A phenylalanine just beyond a glycine-rich loop was the landmark of this site on the target, the hydrogenase 2 maturation endopeptidase from Bacteroidales. The starting design, an 81-residue minibinder, laid two helices across it.

Target sequence: MKDILILGIGNLVLKDEGVGIHIIHRLEQMQLPEGVDILDGGTGGIFLIGTLQQYRHIIMIDATLDSLPPGTVRRIKPRFSIDYPLLLSAHEIGLKDMIDAMILQDNIPDIELIVVTAKDIQEIGMELSPDVKKSMNNIIELIYDIINEIRCKQLNFGREIMYRVKP

Starting binder: SDELEELREIYRRQRRRQYARNRAERRRDVDEMSESIESEEEREALRRQIEQFDDFEERMQRQDKRVERQFEELAERERRQ

Co-folded model of the target and the binder:
Amino acid sequence: MKDILILGIGNLVLKDEGVGIHIIHRLEQMQLPEGVDILDGGTGGIFLIGTLQQYRHIIMIDATLDSLPPGTVRRIKPRFSIDYPLLLSAHEIGLKDMIDAMILQDNIPDIELIVVTAKDIQEIGMELSPDVKKSMNNIIELIYDIINEIRCKQLNFGREIMYRVKP
Amino acid sequence: SDELEELREIYRRQRRRQYARNRAERRRDVDEMSESIESEEEREALRRQIEQFDDFEERMQRQDKRVERQFEELAERERRQ
């Protein structure tokens, strides 16, 4: 079983709907910690299930529509499909259906969702709106924070087991 | 414009790659599920999974039609200017 997948989803030619893909492209230029993979998932939706189930942890990035200011970055730890916000229709991926299918199979990775409030959606263009573009550094920083949290939990679990067994 | 046509070609290439990846993932998932079928309940689960794949592809095709229409509308606006 693999460890961590950073998954970007979205549509690169539909302005803010491409933010997840832009993040993946930026991460491709960086050195990632051992055991961390990245994937441009595009609009793969339910077709991604088999790939996602190869990992213990998923960090998923997508745009959303909500009442918050454009460029707002939120971290969501969904337990059920109802916890997922409305993702942009450009994916048409039915992310909730994908999550429900994995839950019914009793084979769902540990998912962290990063959502970015979009401004310009369903418009042709490669450029992110200014506020969403400015949020990219914050998103990357949050990704690394999540990776560090996962690794700290793995270390603490190992220490607890050794403490209880060794003495 | 040349810029608009370039974006349209980028979109078409992106979608072709997406459909190719989807076909590969579908084949792998269906093959894996098929290896372990021992009951009618498992067979029904595979049928439902195949239906979900088909429904999703139809949604993607509808999105393609909407985006192509947007490209056509933008091209028409440029010609009118």

All structures and outcomes here were predicted computationally, and none was checked by experiment. Each candidate carried binder mutations made on the best design so far, called the reference.

## Candidate 1

R15->H + Q49->N + Q63->L + F71->L ranked far lower than the starting design. Binder R15 had hydrogen-bonded to target T43 and F71 had rested on target I124, while both glutamines only grazed the surface. The variant could not be placed reliably, and no single mutation could be blamed.

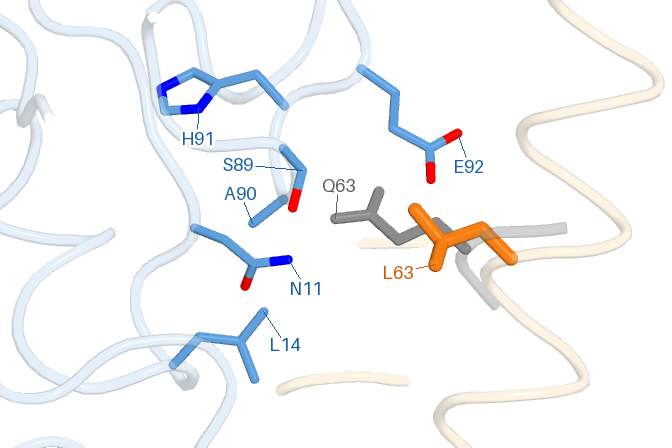
Q63->L, laid onto the earlier pose near target N11, L14 and E92, with the old side chain gray, the new one orange and target residues blue. The close-ups each come from a single predicted structure, whose polar contacts are dashed; the text counts only contacts that most of the models share.

## Candidate 2

Q49->N + F56->L also ranked far lower. On binder helix 2, F56 had covered target G44, G45, I46, F47 and I93. No dependable pose remained to show whether the lost ring or the shortened residue 49 mattered more.

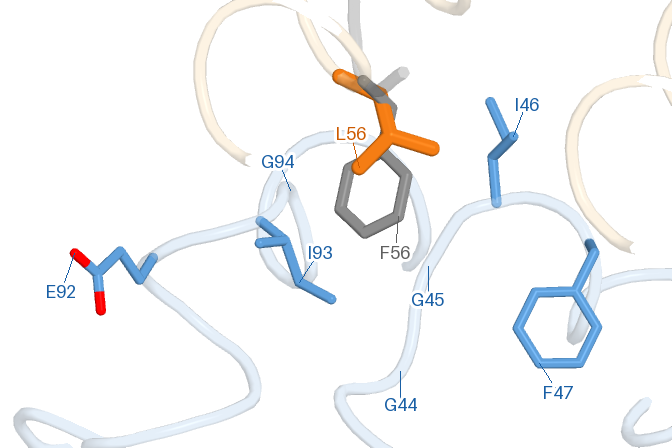
F56->L beside target G44, G45, I46, F47 and I93.

## Candidate 3

With R21->N + E57->Y, the ranking fell steeply. On helix 1, R21 had hydrogen-bonded to the backbone of target D40; the shorter asparagine lay against target F47 instead. Binder E57 had touched that same ring, whereas tyrosine found no steady partner. Either loss could have contributed.

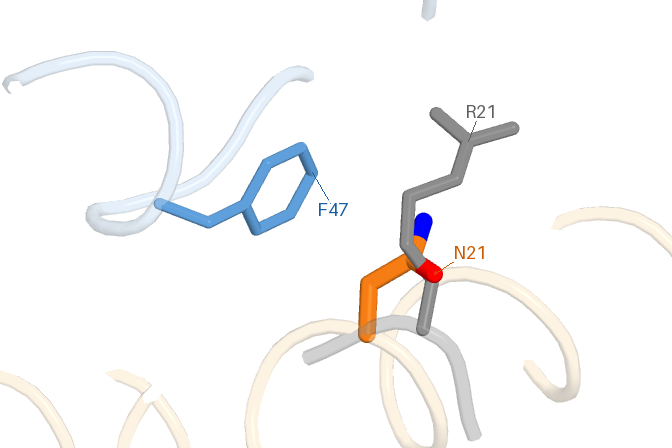
R21->N near target F47, with the old binder laid onto the new pose.

## Candidate 4

N22->M + F56->V + Q63->L + Q70->N ranked far below the reference. Binder N22 and F56 had both met target F47, and Q70 had hydrogen-bonded to the backbone of target Q122. The new pose was too uncertain to show what replaced these contacts.

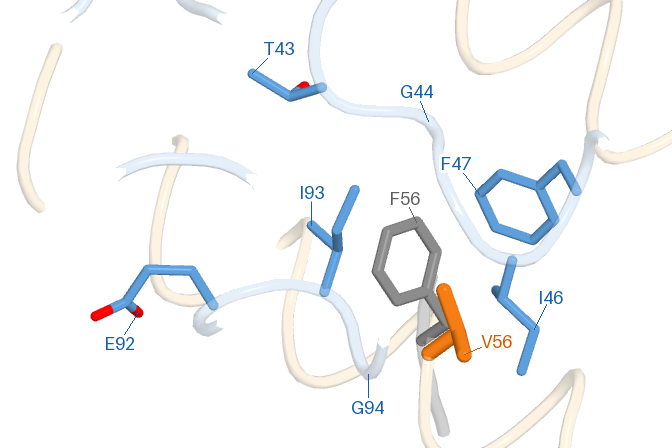
F56->V with target G44, I46, F47 and I93.

## Candidate 5

F71->E alone ranked far lower. The binder's ring had leaned on target I124, and the variant had no reliable placement. A carboxylate was probably a poor neighbour for this hydrophobic side chain, since shielding a charge from water is costly.

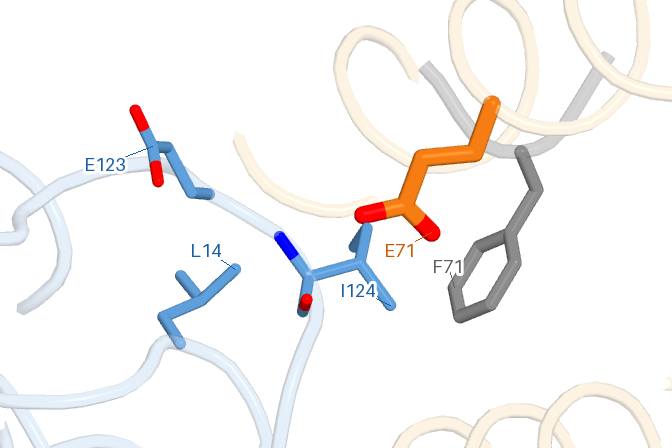
F71->E, laid onto the earlier pose beside target L14, E123 and I124.

## Candidate 6

I10->V + Q14->E + R26->M + R66->V ranked lower. Binder V10 settled against target V13 and M26 stayed on target F47, but V66 gave up a salt bridge to target E92. Binder E14 lost the glutamine's glancing contact with the loop around target L12. The shift toward negative charge may have suited this acidic site poorly.

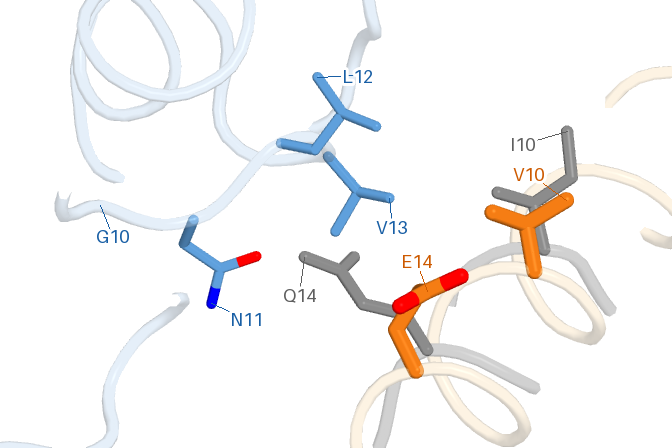
I10->V + Q14->E beside target G10, N11, L12 and V13.

## Candidate 7

On its own, I10->V left the ranking essentially unchanged. Both side chains only brushed target V13, which suggested that the previous decline involved the other mutations.

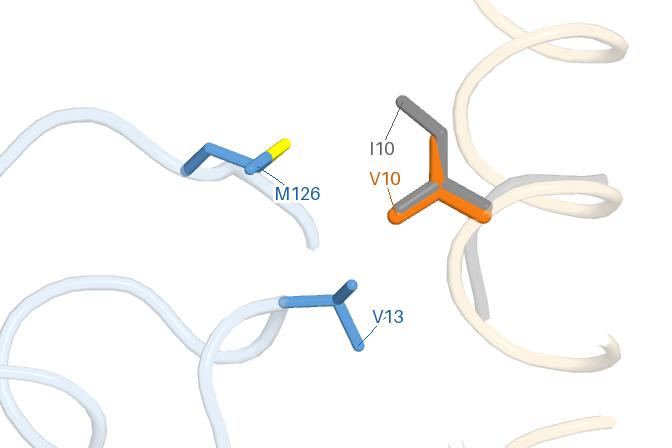
I10->V near target V13 and M126.

## Candidate 8

Q14->R + E25->R + F56->I + L74->H ranked below the reference. Binder R14 gained a salt bridge to target D40, and H74 stayed against target I124. However, position 25 lost its hydrogen bond to target T51, I56 retained only target I46, and R21 let go of the target backbone. Those losses may have masked a useful gain.

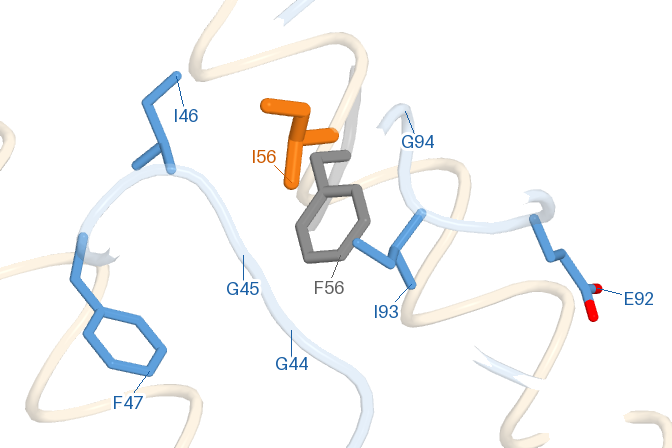
F56->I with target G44, G45, I46, F47 and I93.

## Candidate 9

L7->T ranked higher and became the reference. Near the start of helix 1, leucine had touched target M126; threonine kept that contact and added target V13. Binder Q14 also came to rest on target L12, so the smaller side chain perhaps let the helix sit closer.

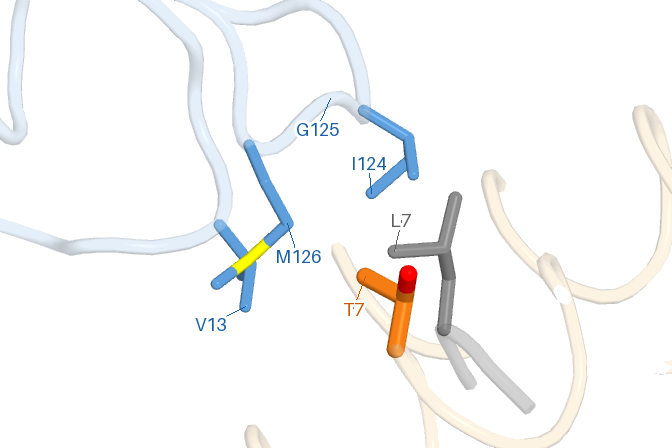
L7->T beside target V13, I124 and M126.

## Candidate 10

Q14->R + Q70->R ranked far higher, and both were carried forward. Binder R14 lay along target L12 and formed a salt bridge with target D40. Binder R70 stayed on target I124, exchanging a backbone hydrogen bond for a salt bridge to target E123. Arginine plausibly suited both places because its long stem can cover a hydrophobic residue while its tip reaches an acid.

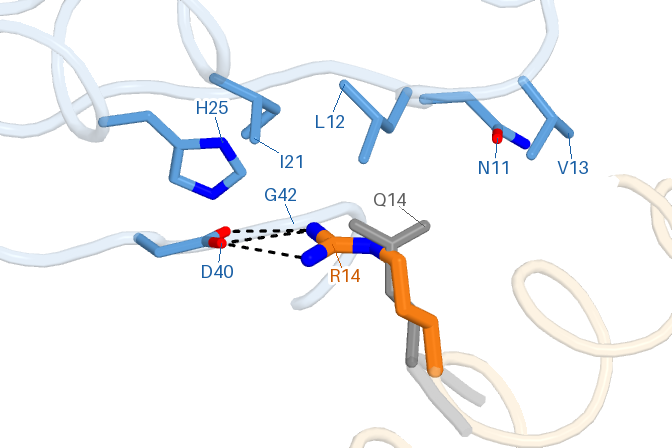
Q14->R with target L12, V13 and D40.

## Candidate 11

F53->M + F56->A ranked about level with the reference and was not retained. Methionine preserved the contacts with target I46 and F47, while alanine surrendered most of the ring's footprint. New contacts elsewhere, including a salt bridge from binder R17 to target D40, may have compensated.

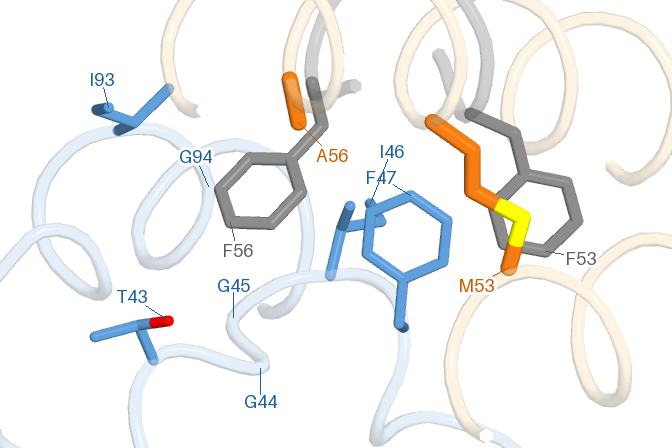
F53->M + F56->A near target G45, I46, F47 and I93.

## Candidate 12

The ranking dropped with E6->I + I37->G. Neither position touched the target steadily before or after, so direct contacts did not explain it. Glycine may have loosened the binder's connecting loop.

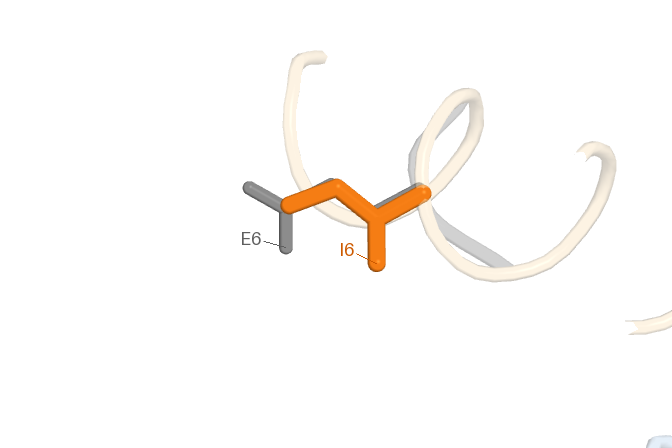
E6->I, with no target residue close enough to draw.

## Candidate 13

L4->I + R28->M + Q52->E + F56->W ranked lower. Tryptophan reached target D97 but left target G44 and G45, and binder E52 put a negative charge against target I46. Salt bridges from binder R59 to target D97 and binder R70 to target E123 disappeared, so both shape and charge may have been involved.

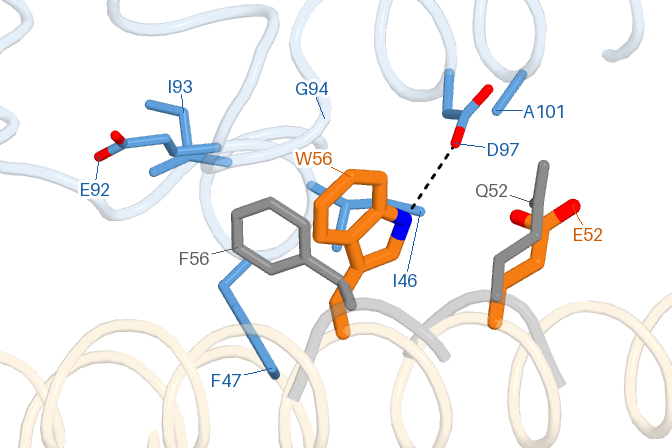
Q52->E + F56->W beside target I46, F47, I93 and D97.

## Candidate 14

F56->A by itself made no appreciable difference to the ranking and was not kept. Alanine touched only target F47, and binder R70 lost its bridge to target E123. Despite its broad footprint, the ring appeared dispensable in this reference, as did that bridge.

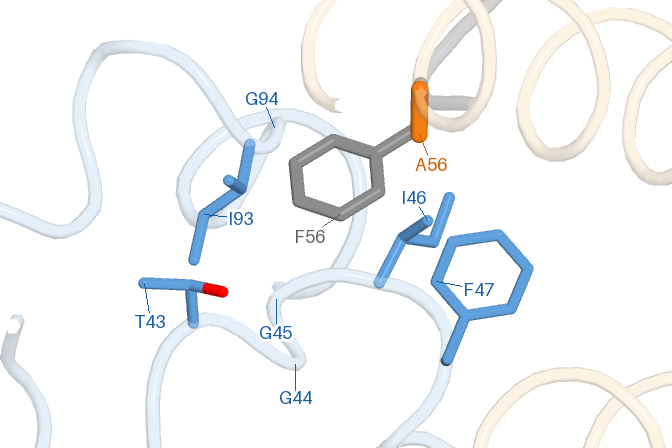
F56->A with target G44, G45, I46 and F47.

## Candidate 15

R26->L + F56->L + R59->K + V67->A ranked far lower. Both leucines still met target F47, but lysine failed to keep the salt bridge to target D97, and alanine no longer reached target L14. Since position 56 had tolerated alanine, the losses at 59 and 67 were plausible causes, though neither was isolated.

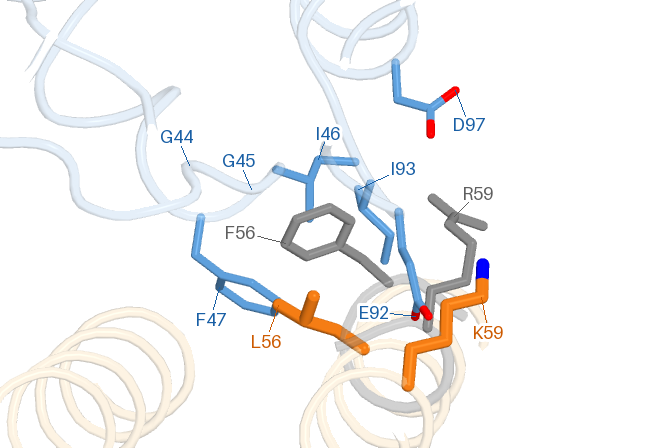
F56->L + R59->K near target F47, E92, I93 and D97.

## Candidate 16

E25->A + Q49->I + Q52->L + F53->M ranked higher, giving a new reference. Binder I49 traded a hydrogen bond to target Q105 for packing against target A101, L104 and Q105, while L52 spanned target I46 and D97. Binder A25 lost the bond to target T51 but touched target F47, and M53 kept its predecessor's partners. Binder M33, A45 and R48 also joined the interface around target L104 and Q105. Better hydrophobic coverage of that helix probably helped.

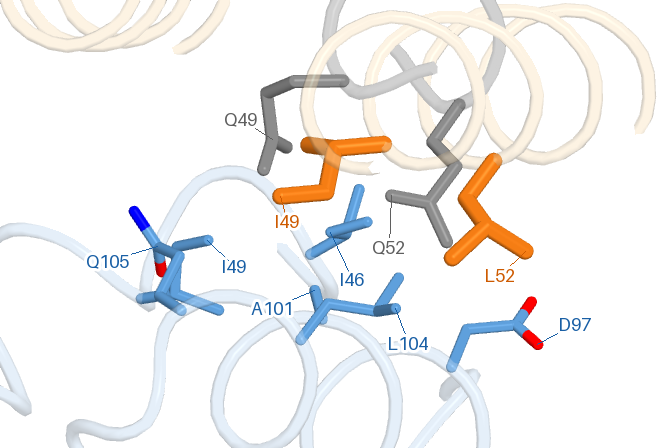
Q49->I + Q52->L beside target I46, D97, A101, L104 and Q105.

## Candidate 17

N22->I + R48->D + L52->R + V67->Y landed far lower in the ranking. Binder R52 gained a salt bridge to target D97 and Y67 a hydrogen bond to target N11, while I22 and D48 kept the old partners. However, binder Q18 lost its hold on target T43, and M33 left target Q105. The bulkier side chains may have made their new bonds at the expense of the overall fit.

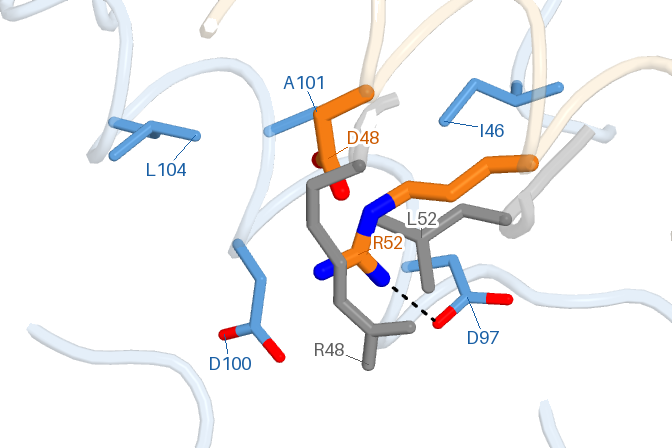
R48->D + L52->R with target I46, D97, D100 and L104.

## What the predictions favored

Candidate 16 was the best overall and ranked far higher than the start, carrying L7->T + Q14->R + E25->A + Q49->I + Q52->L + F53->M + Q70->R.

Final binder: SDELEETREIYRRRRRRQYARNRAARRRDVDEMSESIESEEEREALRRIIELMDDFEERMQRQDKRVERRFEELAERERRQ

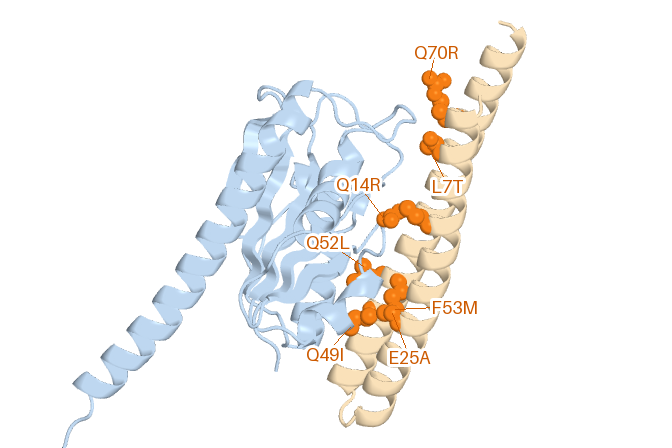
The final complex, with the target pale blue, the binder pale orange and side chains that differ from the start as orange spheres.

On binder helix 1, the predictions favored a small threonine at 7 against target V13 and M126, and arginine at 14 reaching target D40. Long polar side chains at binder 18 and 21 hydrogen-bonded to the target backbone, while positions 22, 25 and 26 gathered around target F47.

On helix 2, they favored hydrophobic residues at 49, 52 and 53, covering the surface from target I46 and F47 to L104. Binder R59 paired with target D97, V67 met target L14, and R70, F71 and L74 surrounded target I124. Position 56 tolerated alanine once T7, R14 and R70 were present.

The clearest thing to avoid was an acid at binder 71. With less certainty, because the mutations came in groups, the predictions also disfavored shortening binder R21, R59 or V67, placing acids at 14 or 52, and adding polar contacts at the cost of the hold on the target's glycine-rich loop.